The starting design is a 72-residue minibinder that lays two helices and its C-terminal loop against a largely helical face of an Ig-like domain-containing protein from Bacteroidota. All structures and outcomes here are computed predictions, with no experimental check.

Target sequence: MHTLPDTPAAAAFRRTISSPLKLRLFMLRSLPMAYLAGLRLREITPERAVITVPFKYLTQNPFRSIYFACLSMAAEMASGMLAMMHIQGQGRVSMLVVGLEAEFTKKAVGLIAFTSEDGPRIAQTIADSRASGEGRTVVCTSTGVDQAGDVVATFRITWSFRAK

Starting design: SLREAVEKGLKKAIEKGDGGAIFVAGVIIPDEDILNQIRAYLENLEDPEKREDLLEFFDAYFGGKDFEFFFN

From the binder's helix 2, Phe23 and Val27 rest on target Leu25 and Leu28. On helix 4, Asp53 forms a salt bridge with target Lys22, while Leu54, Phe57 and Tyr61 cover target Leu21, Lys22, Leu25 and Arg29. In the loop, Phe67 and Phe71 reach a mostly nonpolar target patch made of Phe13, Thr16, Ile17, Phe26 and Met84. Each design is built on the best so far, the incumbent, and compared with it.

Y61D and F71V are evaluated together, and the predicted effect on binding is strongly unfavorable. Tyr61 lies against target Leu25 and Arg29 and hydrogen-bonds to the Leu25 backbone, while Phe71 spans the nonpolar patch. With both rings gone, the binder cannot be placed reliably. Lost packing is a likely cause, though the blame cannot be divided.

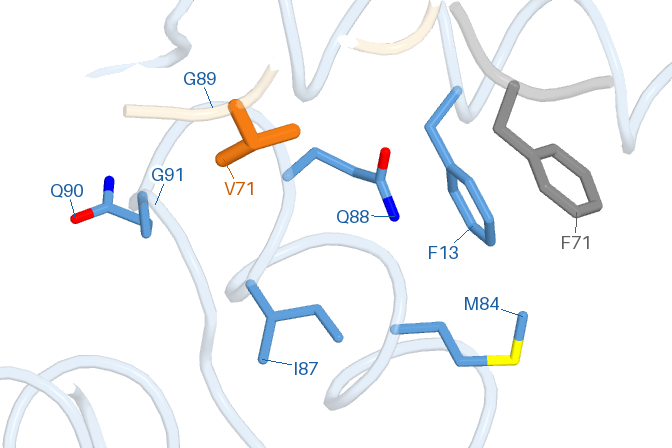
F71V on the earlier pose near target Phe13, Met84 and Gln88, with the old side chain gray, the new one orange and target residues blue. In every panel, a dashed line is a polar contact in that particular model; the text goes by what most predictions agree on, which may be fewer bonds.

Computed against the starting design, G20E comes out positive for binding. Gly20 only grazes target Leu21, whereas glutamate reaches target Arg24 for a salt bridge and Tyr35 for a hydrogen bond, packing against both. These polar partners suit a carboxylate and apparently outweigh Phe71's lost contact with target Met84. G20E is carried forward.

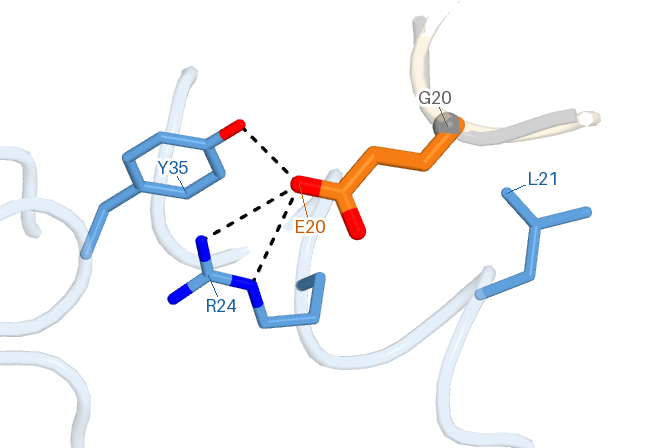
G20E with target Leu21, Arg24 and Tyr35.

Swapped into the incumbent, G19I and D66L boost predicted binding. Ile19 settles on target Leu21, which glycine hardly reached, and Leu66 meets target Phe26 and Arg29, where aspartate had no stable partner. The binder's loop also adjusts, with Phe69 and Phe70 packing against target Thr16 as Phe71 leaves Thr16 and Ile17. Either mutation could help by burying more nonpolar surface, and both are kept.

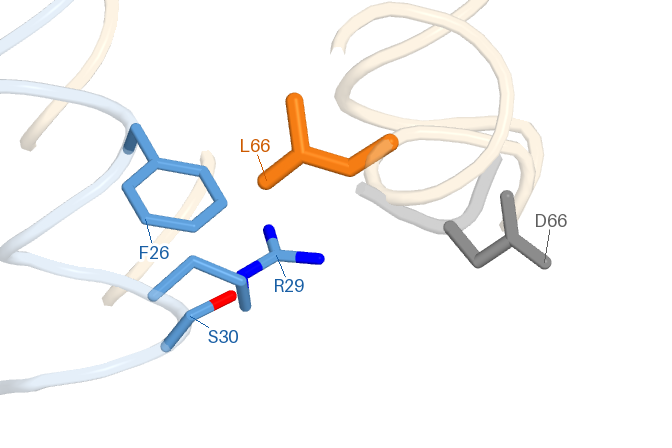
D66L with target Phe26, Arg29 and Ser30.

For Y61F, modelled affinity declines from the incumbent. The ring still sits on target Leu25 and Arg29, but without the hydroxyl it cannot hydrogen-bond to the Leu25 backbone. The binder also moves and rearranges its loop contacts, so the missing bond may be only part of the cost.

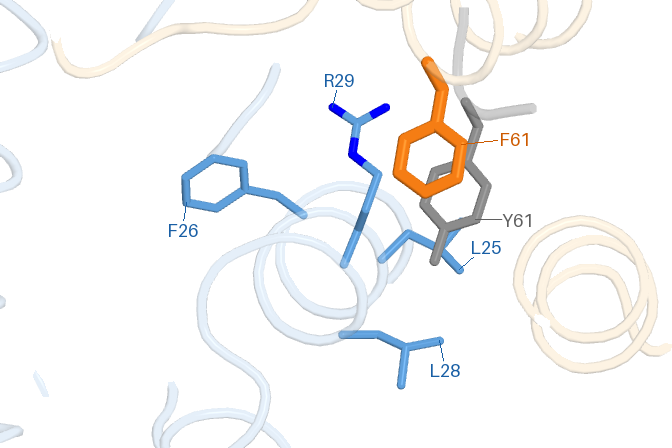
Y61F with target Leu25, Phe26, Leu28 and Arg29.

F23D with F69M is assessed next, and the prediction is very unfavorable. In the incumbent, Phe23 covers target Leu25 and Phe69 touches target Thr16; the new design has no dependable binding mode. A charge beside leucine is the more obvious suspect, but this pair does not isolate it.

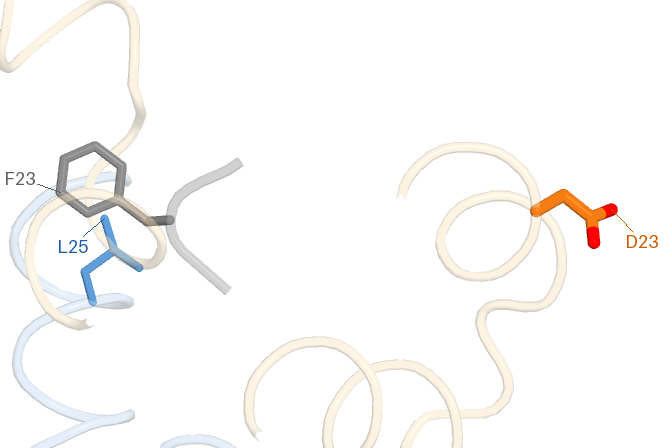
F23D on the earlier pose, with target Leu25.

Set against the incumbent, Y61Q with F67H computes as strongly negative for binding. Glutamine removes the aromatic ring that lies on target Leu25 and Arg29, while histidine replaces a phenylalanine that at this stage only brushes target Phe26 and Ser30. No convincing complex emerges. Tyr61 has more contacts to lose, although either mutation may contribute.

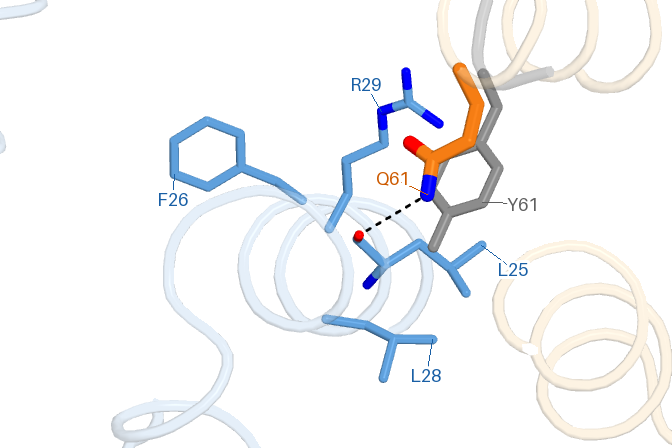
Y61Q with target Leu25, Phe26, Leu28 and Arg29.

Introducing D53L severely impairs predicted binding. Leucine cannot replace the salt bridge from Asp53 to target Lys22, and the binder's placement becomes uncertain. That one mutation does so much suggests the charge pair helps hold helix 4 in register.

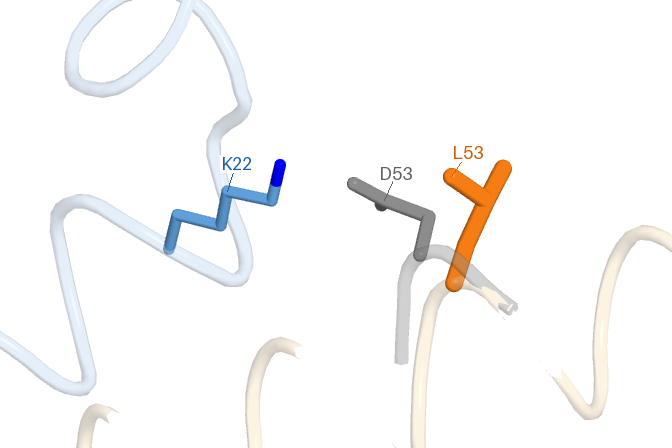
D53L with target Lys22.

With F70Q, expected affinity improves on the incumbent. Phe70 had been lying on target Thr16, Ile17 and Phe26, whereas glutamine merely skims target Arg92. The binder shifts, however, and Phe67 gains target Phe13, Thr16 and Ile17, so that it now spans the whole nonpolar patch. Perhaps the two rings were competing for a site that Phe67 fills better. F70Q joins the incumbent.

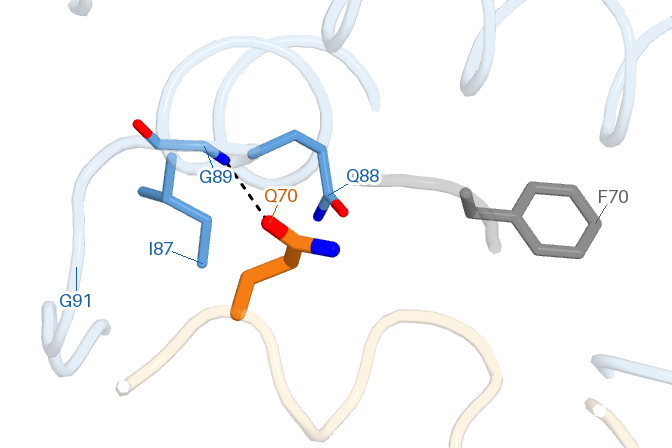
F70Q near target Ile87, Gln88, Gly89 and Gly91, with the old binder overlaid on the new pose.

Y61F is evaluated in this new background, and the computed call is unfavorable. Once more the packing on target Leu25 and Arg29 survives while the hydrogen bond to the Leu25 backbone goes. Nothing else changes appreciably this time, which points more directly to the hydroxyl.

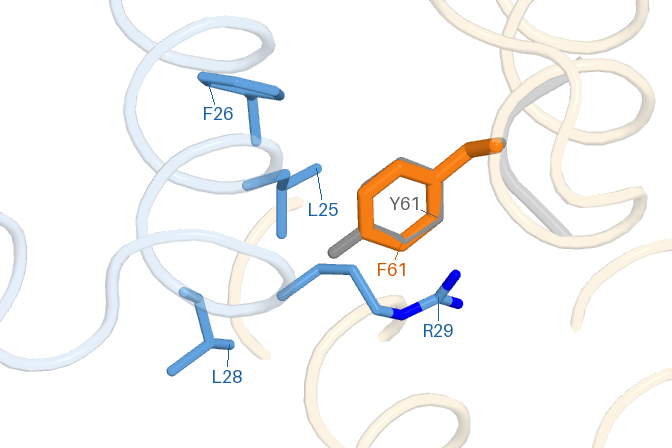
Y61F beside target Leu25, Phe26, Leu28 and Arg29.

Computed against the incumbent, F23W is roughly flat for binding. Tryptophan rests on target Leu25 as phenylalanine does, so there seems to be room for a larger ring but no additional partner for it. Phe23 stays.

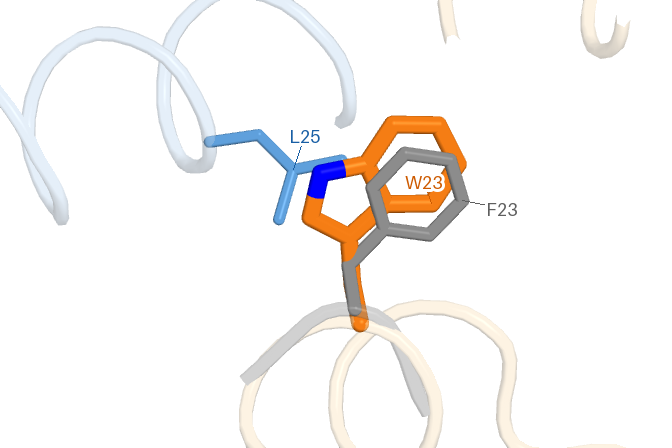
F23W with target Leu25.

Placed in the incumbent, E68S leaves predicted binding about the same. Glu68 has no lasting contact with the target, and serine picks up a backbone hydrogen bond to target Gln88. Such a bond between loops may gain little over bonding to water. The mutation is not retained.

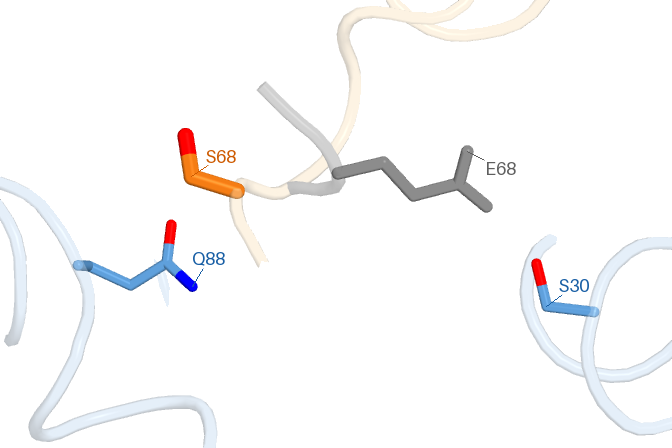
E68S with target Ser30 and Gln88.

For F67K, modelled affinity falls far below the incumbent's. Phe67 contacts target Phe13, Thr16, Ile17, Phe26 and Met84, and lysine holds on to none of them, presumably because its charge is costly to bury there. The binder repositions and Phe69 reaches target Phe26, without making up the loss.

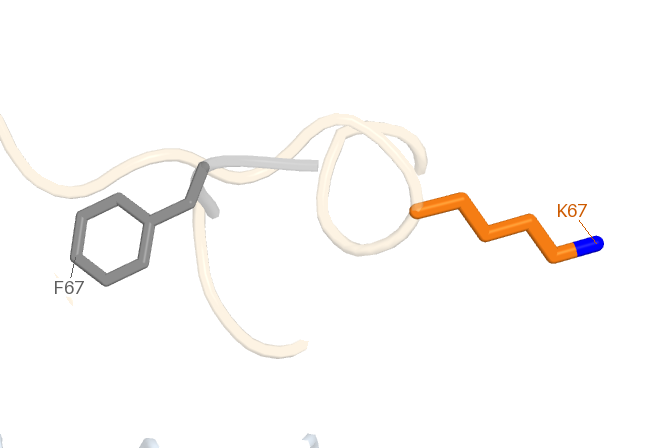
F67K, with the old binder overlaid on the new pose and no target residues drawn.

When F67V is evaluated, the prediction is strongly unfavorable. Valine makes no stable contact with the patch, and the binder's neighboring Leu66 loses target Phe26. Being nonpolar appears insufficient here, since a short, branched side chain lacks the reach and breadth of the ring.

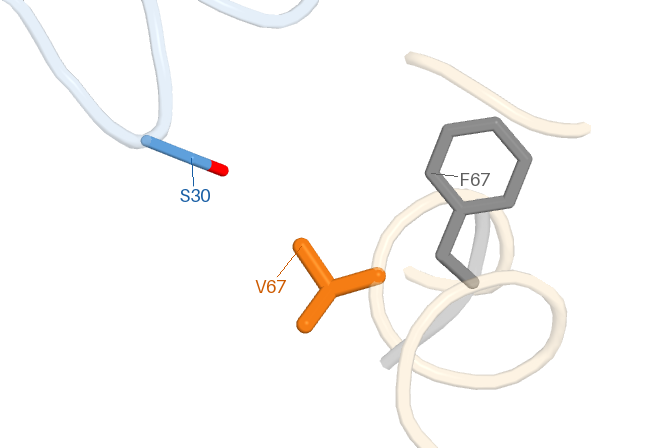
F67V near target Ser30, with the old binder overlaid on the new pose.

Compared with the incumbent, E32D with F67P computes as strongly negative for binding. Binder position 32, on helix 3, has no steady partner on the target with either acid. Proline gives up the patch and only grazes target Gln88; the binder moves, and Phe69 replaces Leu66 on target Phe26. Given the single mutations at 67, losing the ring is probably enough to explain the result.

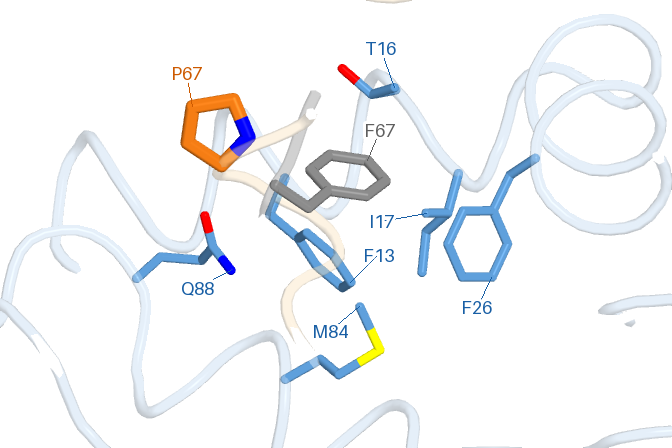
F67P with target Phe13, Thr16, Ile17, Phe26, Met84 and Gln88.

Swapping in F23E greatly weakens predicted binding. A carboxylate replaces the ring on target Leu25, and the model finds no trustworthy arrangement of the complex. With tryptophan tolerated and the earlier aspartate-containing design faring badly, this position seems to need a hydrophobic side chain.

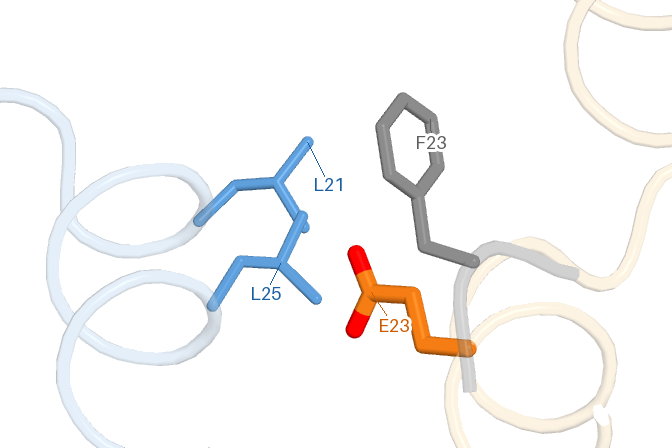
F23E on the earlier pose, with target Leu21 and Leu25.

With F67D and Q70F, expected affinity declines from the incumbent. Asp67 leaves the patch, but the binder shifts and the restored Phe70 takes up target Thr16, Ile17 and Phe26, with a few contacts gained elsewhere. This substitute ring may be why the drop is smaller than for the other replacements of Phe67.

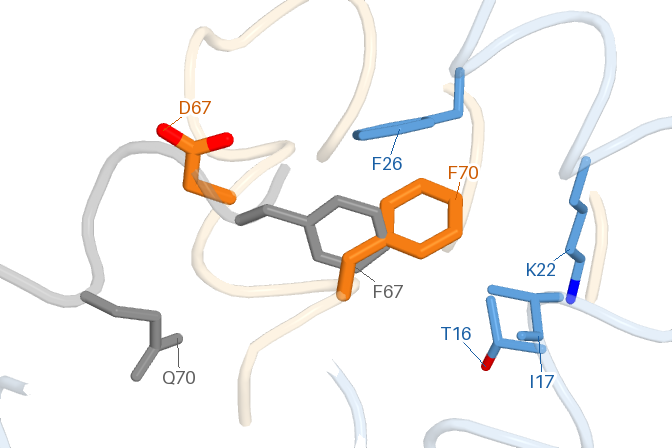
F67D and Q70F near target Thr16, Ile17, Lys22 and Phe26, with the old binder overlaid on the new pose.

D53E and F57N are assessed together, and the computed verdict is very unfavorable. Glu53 keeps the charge but loses the salt bridge to target Lys22. Asn57 only brushes target Leu21 and Lys22, where Phe57 lay against Lys22 and Leu25, and the binder settles differently. Both positions normally engage the same lysine, and their effects cannot be separated here.

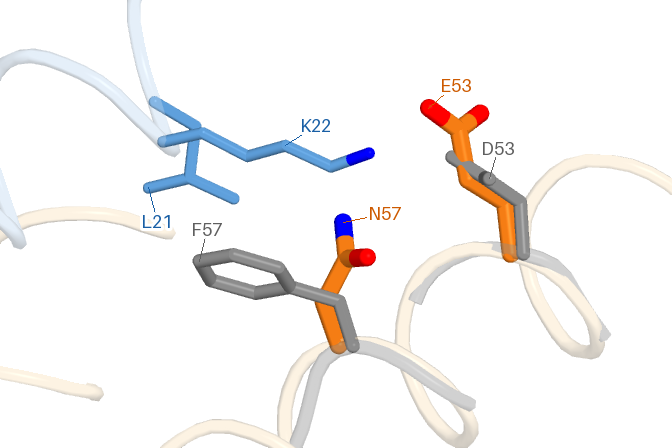
D53E and F57N near target Leu21 and Lys22, with the old binder overlaid on the new pose.

The best design overall carries G19I, G20E, D66L and F70Q. It is predicted to bind far better than the start, and its interface is modelled with confidence.

Final design: SLREAVEKGLKKAIEKGDIEAIFVAGVIIPDEDILNQIRAYLENLEDPEKREDLLEFFDAYFGGKLFEFQFN

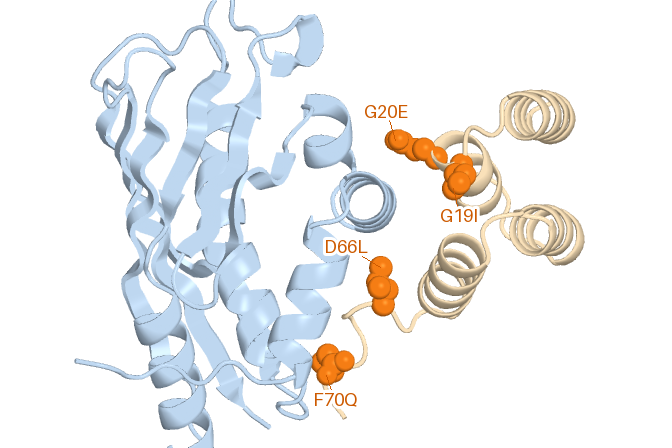
The final complex, with the target pale blue, the binder pale orange and side chains that differ from the start as orange spheres.

Against this target, the predictions favor hydrophobic cover for its Leu21, Leu25 and Leu28, supplied by the binder's Ile19, Val24, Val27, Phe57 and an aromatic ring at 23. Around that core they favor specific polar partners: Glu20 for target Arg24 and Tyr35, Asp53 for target Lys22, and Tyr61 with its hydroxyl on the target's Leu25 backbone. In the loop, the preferred arrangement puts Leu66 on target Phe26 and a single phenylalanine, at 67, across the nonpolar patch, with glutamine rather than a second ring at 70. The predictions argue against an acid at 23, a charged or small residue at 67, and giving up either the salt bridge at 53 or the tyrosine at 61.